Side-chain replacements at a modelled nanobody interface

The target was a chalcone/stilbene synthase C-terminal domain-containing protein from Planctomycetota.

Target sequence: MSWRIGNHGFEMGLSRRVPELLRAHTRAWIEPWLAGHGLGTRDVGSWAVHPGGPSIITAVQQSLALDDQKVELSRRILRDHGNMSSPTVLFILDALMHANARRPWVTLAFGPGLAGEAMLLA

Starting nanobody, numbered sequentially along the chain: QVQLVESGGGLVQAGGSLRLSCAASGSISSFNIMGWYRQAPGKERELVAAIARGGILKYADSVKGRFTISRDNAKNTVYLQMNSLKPEDTAVYYCNFRQTRRRGRITILRIYWGKGTPVTVSS

Predicted starting complex, target first:
């Protein structure tokens, strides 16, 4: 499953506002969900953020107060494979497995209209 | 794909009322949480109100007693009744829908935002 961040078609400068929205609100979206599973954000071993660009990874990192290590795989995927329009969950999971990433894993993907999906894998 | 469409914004005099609506198109699923946020010029986006399937979760202190959130699950629609409006309520109002699902050992959270509807309250 994959998403791309796109224009809303209604607001001027929509691409500039997406990182601001994610920085401001990602923690509030994710923390209660993890808490329902007995986890804080610092208990997550690895975060895989599949974004439209580097500013999205940075916004998520800032919102969740993640160390650089926690988002390194996300930045490597972007650097090596660019902004892929339809990467599958299997591609992200394969990257985490090959990097021998510390569990549990959270994957984040964002799509049109700021639709988002998060997956938790223990 | 789910898209959220807000309506009901506009210009109103202080003391007046507006009713905002936000409907999810293209969805047949229910949503765990629906809510409203607002962003005034030069300020951070803030939560206004949130409602779960089981009842109201939260109102911002600045709107308690004046705003009422409600939802219609059959229509996948959330409403915000805004009474006794003040100039400081001037902002773009955004709806937000959240859905959680479990598939075996995988837990999925889905989050949707509307495009925003401007509300201007004049003196």
């Amino acid at each position: 499953m994959s998403w791309r961040i796109g224009n809303h078609g209604f607001e001027m400068g929509l691409s500039r506002r997406v990182p601001e929205l994610l920085r401001a609100h990602t923690r509030a979206w994710i923390e209660p969900w993890l808490a329902g599973h007995g986890l804080g954000t610092r208990d997550v071993g690895s975060w895989a953020v599949h974004p439209g660009g580097p500013s999205i990874i940075t916004a998520v990192q800032q919102s969740l107060a993640l160390d650089d290590q926690k988002v390194e795989l996300s930045r490597r995927i972007l650097r090596d494979h660019g902004n892929m329009s339809s990467p599958t969950v299997l591609f992200i999971l394969d990257a985490l497995m090959h990097a021998n990433a510390r569990r549990p894993w959270v994957t984040l993907a964002f799509g049109p209209g700021l639709a988002g999906e998060a997956m938790l894998l223990a | 794909q789910v898209q959220l469409v807000e309506s009901g914004g506009g210009l109103v005099q202080a003391g007046g009322s507006l009713r905002l609506s936000c409907a999810a198109s293209g969805s047949i699923s229910s949503f765990n949480i629906m809510g409203w946020y607002r962003q005034a010029p030069g300020k951070e986006r803030e939560l206004v109100a949130a409602i779960a399937r089981g009842g109201i979760l939260k109102y911002a202190d600045s709107v308690k007693g004046r705003f009422t959130i409600s939802r219609d699950n059959a229509k996948n629609t959330v409403y915000l009744q805004m009474n006794s409006l003040k100039p400081e309520d001037t902002a773009v109002y955004y709806c937000n829908f959240r859905q959680t699902r479990r598939r075996g050992r995988i837990t999925i959270l889905r989050i949707y935002w509307g495009k925003g509807t401007p509300v201007t309250v004049s003196s």

Every structure and effect described here came from computational prediction, and none was measured.

The first mutant changed Thr107 to Tyr in the binder's CDR3 loop, where threonine lay against target Trp33 and His37 and formed a backbone hydrogen bond with Leu120. The prediction classed it as affinity-enhancing, and it became the working design. Tyrosine kept that bond and the His37 contact but exchanged Trp33 for packing against Leu120, suggesting that a larger side chain reached useful hydrophobic surface.

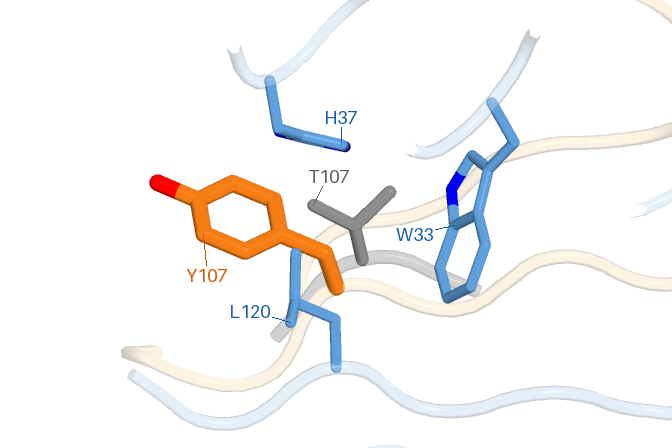
Thr107 to Tyr, with the old side chain gray, the new one orange, and target Trp33, His37 and Leu120 blue. Each close-up shows one of several predicted models, with close polar atoms joined by dashes; the text counts only contacts that most of the models share.

Arg98 to Leu was combined with Leu109 to Phe. The arginine grazed target Ala28 and Trp29, while the leucine touched Trp33 and was backbone-bonded to Ala118. With both introduced, binding was predicted to weaken greatly, and the pair was dropped. The binder could not be placed reliably, leaving no contacts to explain the loss.

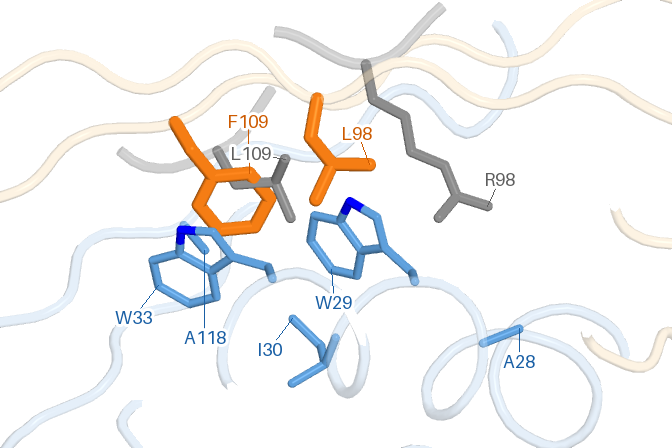
Arg98 to Leu and Leu109 to Phe, with target Ala28, Trp29, Trp33 and Ala118.

The next mutant paired Leu109 to Ile, beside target Trp33, with Tyr112 to Trp, at a position then lacking a stable partner. It engaged the target more strongly in the model than the working design did, and both replacements were kept. Ile109 added packing against target Trp29 and Ala118, Trp112 rested on Ala115, and binder Trp113 gained a backbone hydrogen bond to target Leu114. Fuller packing probably helped, though neither replacement could be credited alone.

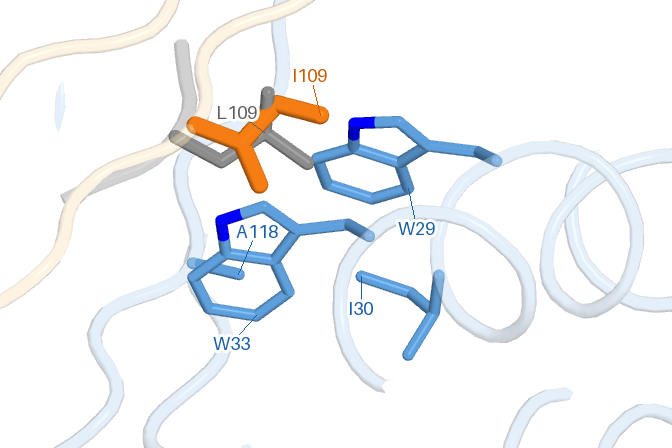
Leu109 to Ile, with target Trp29, Ile30, Trp33 and Ala118.

Ile108 to Leu altered a residue lying against target Glu117. Put simply, the binder was expected to stick far less tightly, so isoleucine stayed. Leucine touched target Met119 instead of Glu117. Since the two side chains are isomers, shape was the likely cause: isoleucine branches nearer the backbone and favors an extended strand.

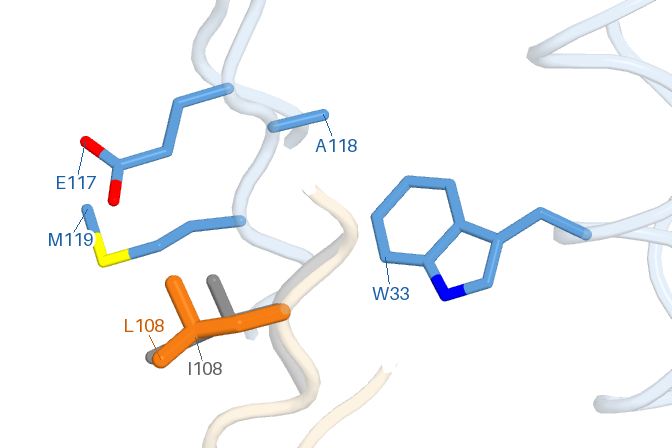
Ile108 to Leu, with target Glu117, Ala118 and Met119.

Ile106 to Asp came together with Arg110 to Ala. The isoleucine contacted target Met119 and Leu121, and the arginine formed a salt bridge with Glu117. According to the prediction, the binder became much worse at holding the target, and the mutant was discarded. No dependable arrangement emerged. Either placing a charge against hydrophobic residues or removing the salt bridge could have contributed.

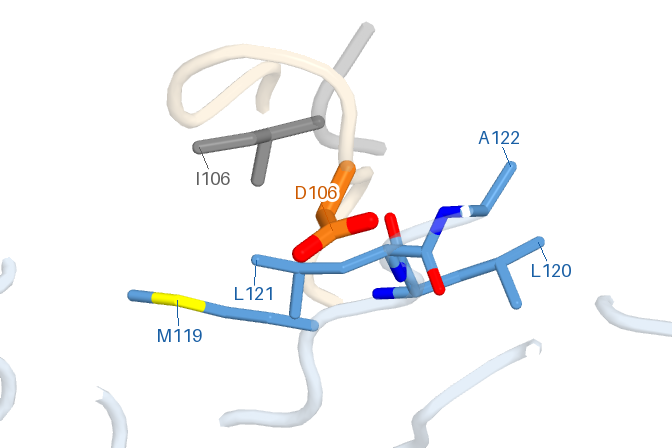
Ile106 to Asp, overlaid on the working design's pose, with target Met119, Leu120 and Leu121.

Ile111 to Tyr replaced a residue that touched target Trp29 and Gly116 and bonded to the latter's backbone. The computed effect was affinity-reducing, and Ile111 was retained. Tyrosine preserved these interactions and also reached the target's Phe110 and Ala115. The contacts therefore did not explain the loss, although the ring may have fitted the space less comfortably.

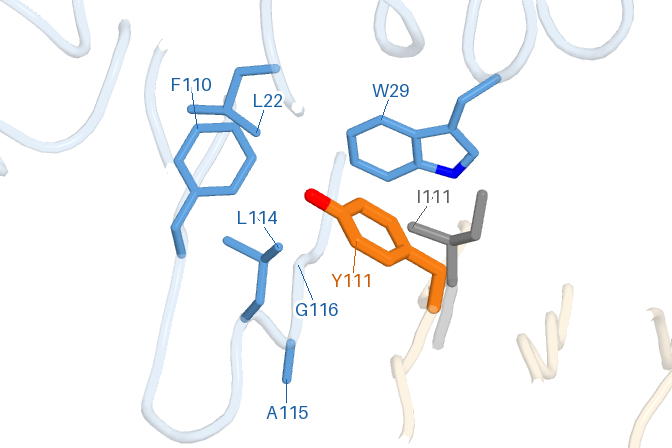
Ile111 to Tyr, with target Trp29, Phe110, Ala115 and Gly116.

Tyr107 to Thr and Ile109 to Leu restored two starting residues. Tyrosine had rested against target His37 and Leu120, and isoleucine against Trp29, Trp33 and Ala118. When both were reverted, predicted binding weakened, so the working design stood. Thr107 traded Leu120 packing for Trp33, and Leu109 lost its packing against Ala118. Both backbone bonds survived, pointing to side-chain fit as the difference.

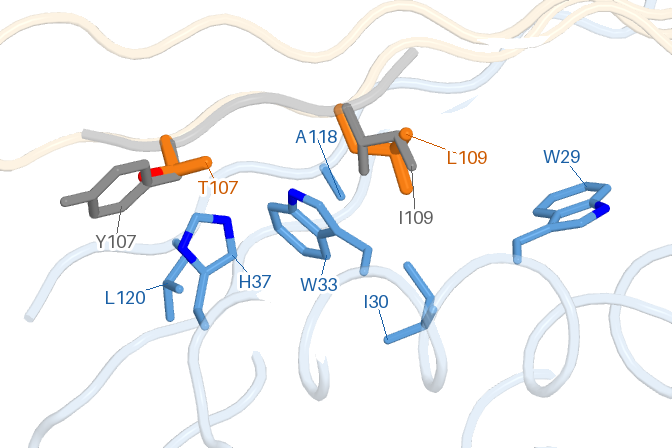
Tyr107 to Thr and Ile109 to Leu, with target Trp29, Trp33, His37, Ala118 and Leu120.

Arg110 to Asn changed the salt-bridge partner of target Glu117. The modelled mutant engaged the target about as strongly as the working design and was not adopted. Asparagine hydrogen-bonded to Glu117 and the Gly116 backbone, while binder Arg101 took over the salt bridge. These gains may have offset the missing arginine and the loss of binder Trp113's backbone bond to target Leu114.

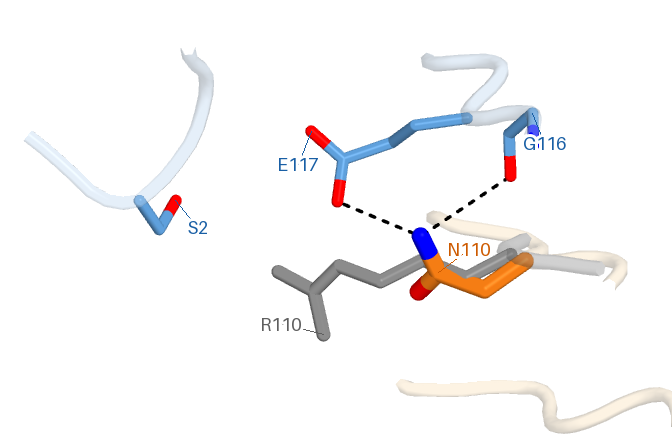
Arg110 to Asn, with target Ser2, Gly116 and Glu117.

Tyr107 to Phe removed the hydroxyl from the ring lying against target His37 and Leu120. In short, the binder was predicted to stick much as before, and tyrosine remained. Phenylalanine made the same contacts, implying that the hydroxyl contributed little.

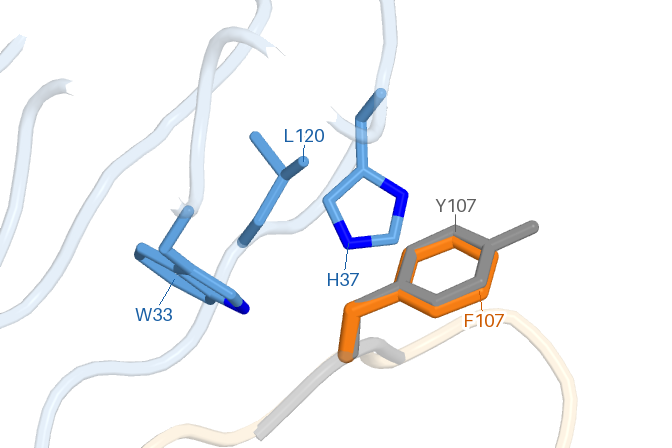
Tyr107 to Phe, with target Trp33, His37 and Leu120.

Tyr107 to Phe was then joined by Ile106 to Ser, at the position covering target Met119 and Leu121. The prediction made this binder far worse at holding the target, and it was set aside. Phe107 kept the ring's contacts and binder Ile108 gained one with Met119, but Ser106 no longer reached Leu121. Because Phe107 alone had been neutral, reduced hydrophobic coverage at 106 was the likely cause.

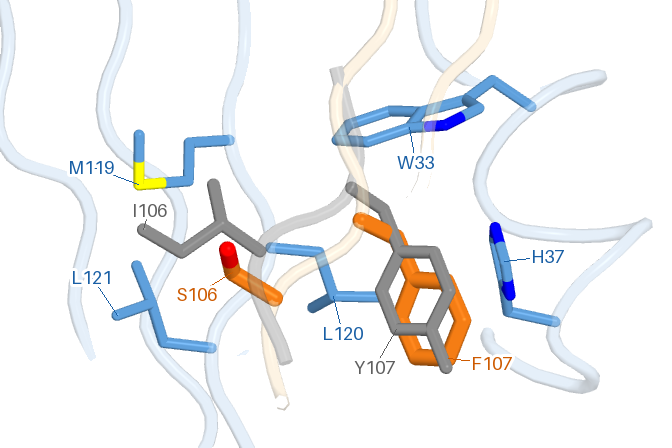
Ile106 to Ser and Tyr107 to Phe, with target His37, Met119, Leu120 and Leu121.

Arg98 to Pro and Arg110 to Leu removed one arginine that brushed target Ala28 and Trp29 and another that paired with Glu117. The mutant was classed as strongly affinity-reducing in the prediction and went no further. Its placement was uncertain. Proline might have distorted the base of CDR3, but its effect could not be separated from the leucine's.

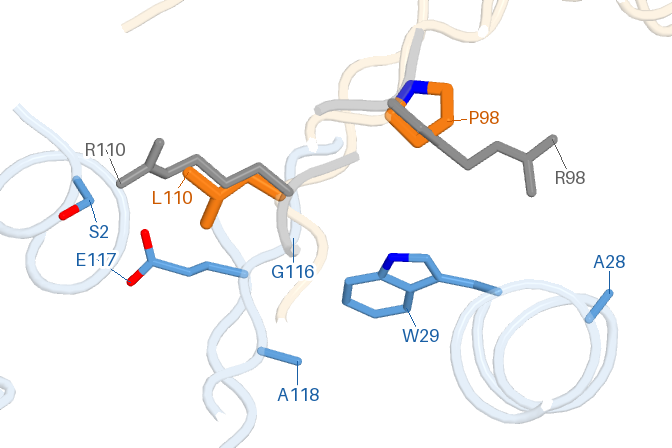
Arg98 to Pro and Arg110 to Leu, overlaid on the working design's pose, with target Ala28, Trp29 and Glu117.

Thr100 to Ile accompanied Ile111 to Val. Threonine had only skimmed target Trp33, whereas isoleucine sat against Trp29 and Gly116. Once both were introduced, computed binding weakened sharply, and neither was kept. Ile100 found no consistent partner, Val111 retained the earlier contacts, and the binder shifted on the target. Altered loop packing was plausible, but the contacts did not single out either replacement.

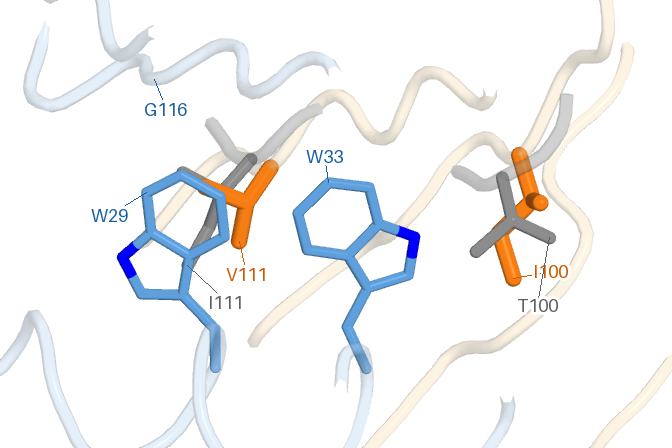
Thr100 to Ile and Ile111 to Val, with target Trp29, Trp33 and Gly116.

Ile108 to Pro again changed the residue resting on target Glu117. This mutant was predicted to engage the target much less strongly than the working design and was rejected. No convincing complex was obtained. Proline restricts the backbone and, like leucine, lacks isoleucine's beta branch, so both results fitted a preference for a strand-forming residue here.

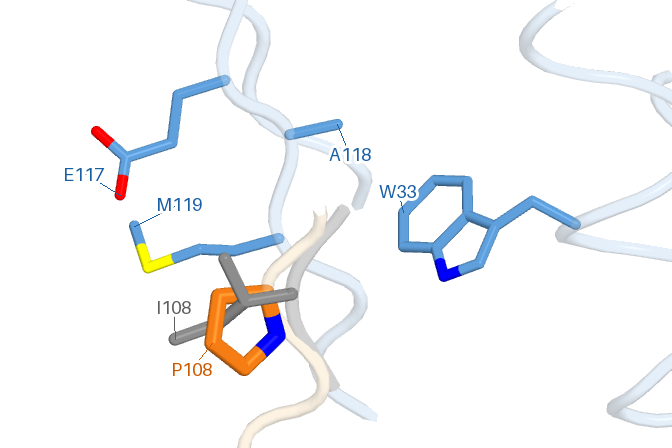
Ile108 to Pro, with target Glu117, Ala118 and Met119.

Ile109 to Phe, among target Trp29, Trp33 and Ala118, was tested with Arg110 to Leu, opposite Glu117. Simply stated, the modelled binder stuck less tightly, and the working design was unchanged. Phe109 touched both tryptophans but lost packing against Ala118, while Leu110 touched Glu117 without a salt bridge. Either loss may have outweighed new framework contacts, in which binder Glu44 paired with target Arg23, and binder Arg45 and Trp113 reached target Leu21.

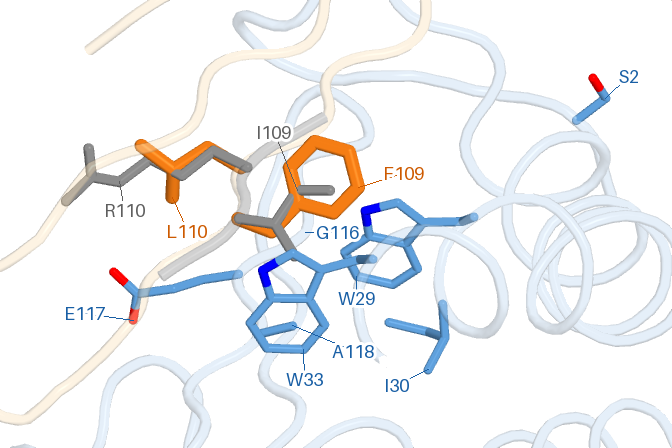
Ile109 to Phe and Arg110 to Leu, with target Trp29, Trp33, Glu117 and Ala118.

Ser27 to Gly was combined with Ile109 to Ser. The CDR1 serine had no persistent target contact, while the isoleucine touched target Trp29, Trp33 and Ala118. According to the prediction, the binder became better at holding the target, and both replacements entered the working design. Ser109 hydrogen-bonded to Trp29 and kept the Trp33 contact and Ala118 backbone bond. A small hydroxyl may have suited the tryptophan's ring NH, although Gly27, still without a partner, could have acted indirectly.

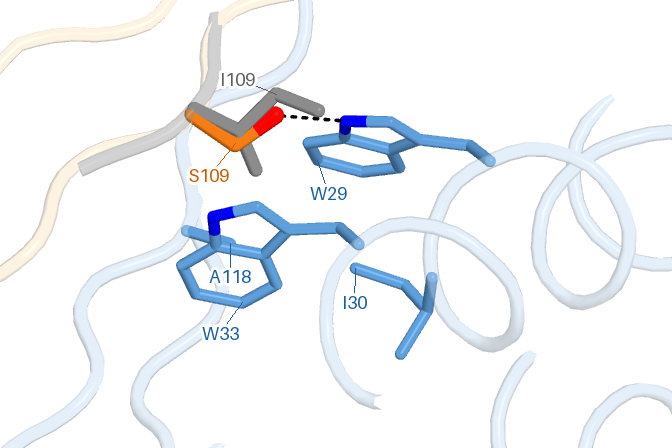
Ile109 to Ser, with target Trp29, Ile30, Trp33 and Ala118.

Tyr107 to Leu exchanged the ring beside target His37 and Leu120 for an aliphatic side chain. Its predicted classification was about affinity-neutral, and tyrosine was kept. Leucine reproduced the contacts, while binder Arg45 came near the similarly charged target Arg17. Hydrophobic reach, shared by tyrosine, phenylalanine and leucine but not threonine, seemed to matter more than aromaticity.

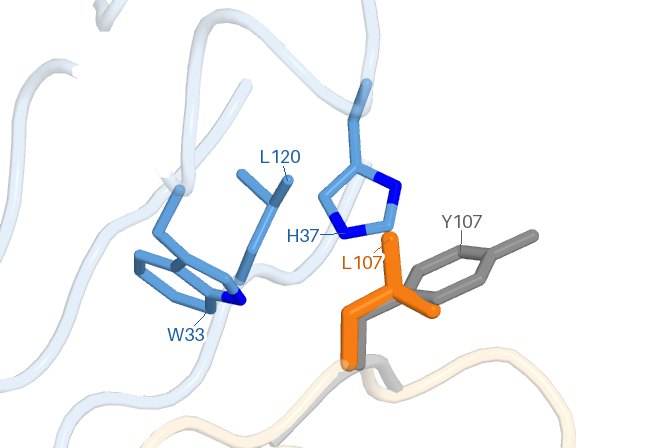
Tyr107 to Leu, with target Trp33, His37 and Leu120.

Arg98 to Tyr was paired with Ser109 to Ala. The arginine lightly contacted target Ala28 and Trp29, and the serine hydrogen-bonded to Trp29 and touched Trp33. With these replacements, binding was expected to weaken greatly, and neither was retained. Tyr98 settled against Trp29, while Ala109 lost the side-chain hydrogen bond. That loss may have mattered, but every mutant lacking Arg98 had fared very poorly, always alongside another replacement.

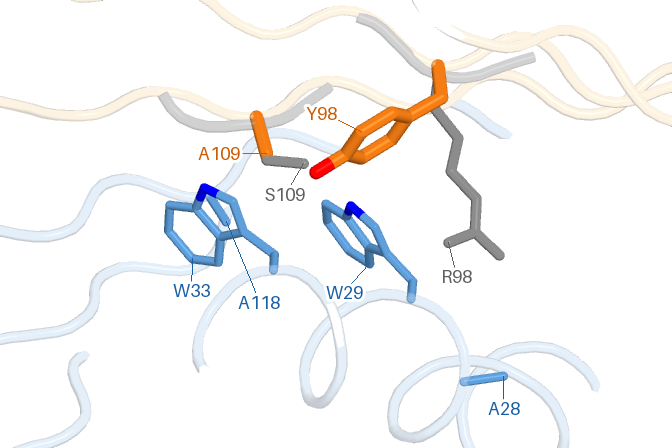
Arg98 to Tyr and Ser109 to Ala, with target Ala28, Trp29, Trp33 and Ala118.

The best design overall carried Ser27 to Gly, Thr107 to Tyr, Leu109 to Ser and Tyr112 to Trp. Its interface was modelled with confidence, and its predicted binding far exceeded that of the starting nanobody.

Final sequence: QVQLVESGGGLVQAGGSLRLSCAASGGISSFNIMGWYRQAPGKERELVAAIARGGILKYADSVKGRFTISRDNAKNTVYLQMNSLKPEDTAVYYCNFRQTRRRGRIYISRIWWGKGTPVTVSS

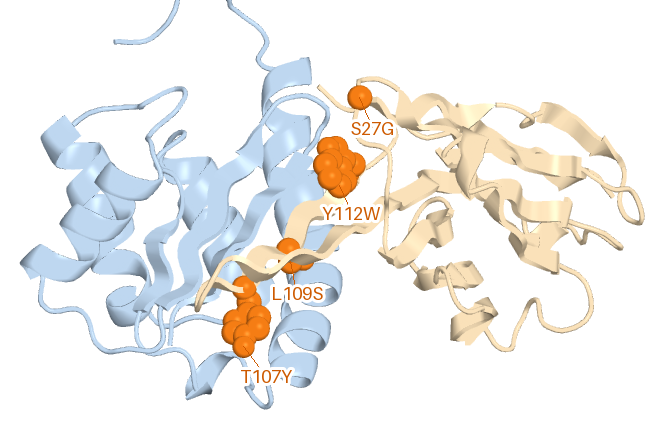
The final complex, with the target pale blue, the binder pale orange and side chains differing from the start as orange spheres.

Taken together, the predictions favored an extended CDR3 running along the target's strand, with binder residues 107, 109, 111 and 113 backbone-bonded to target Leu120, Ala118, Gly116 and Leu114. They favored hydrophobic isoleucine at 106, a sizeable hydrophobic side chain at 107, isoleucine at 108 and 111, and a residue at 110 able to bond with target Glu117, whether arginine or asparagine. Serine at 109, bonding to target Trp29, and tryptophan at 112, covering Ala115, were also preferred, though each arrived with another replacement. Framework Arg45 and Trp113 completed the interface at target His25. The predictions disfavored serine at 106, leucine or proline at 108, and tyrosine at 111. On the weaker evidence of paired replacements, they also argued against aspartate at 106, phenylalanine or alanine at 109, nonpolar residues at 110, valine at 111, and replacing Arg98 or Thr100.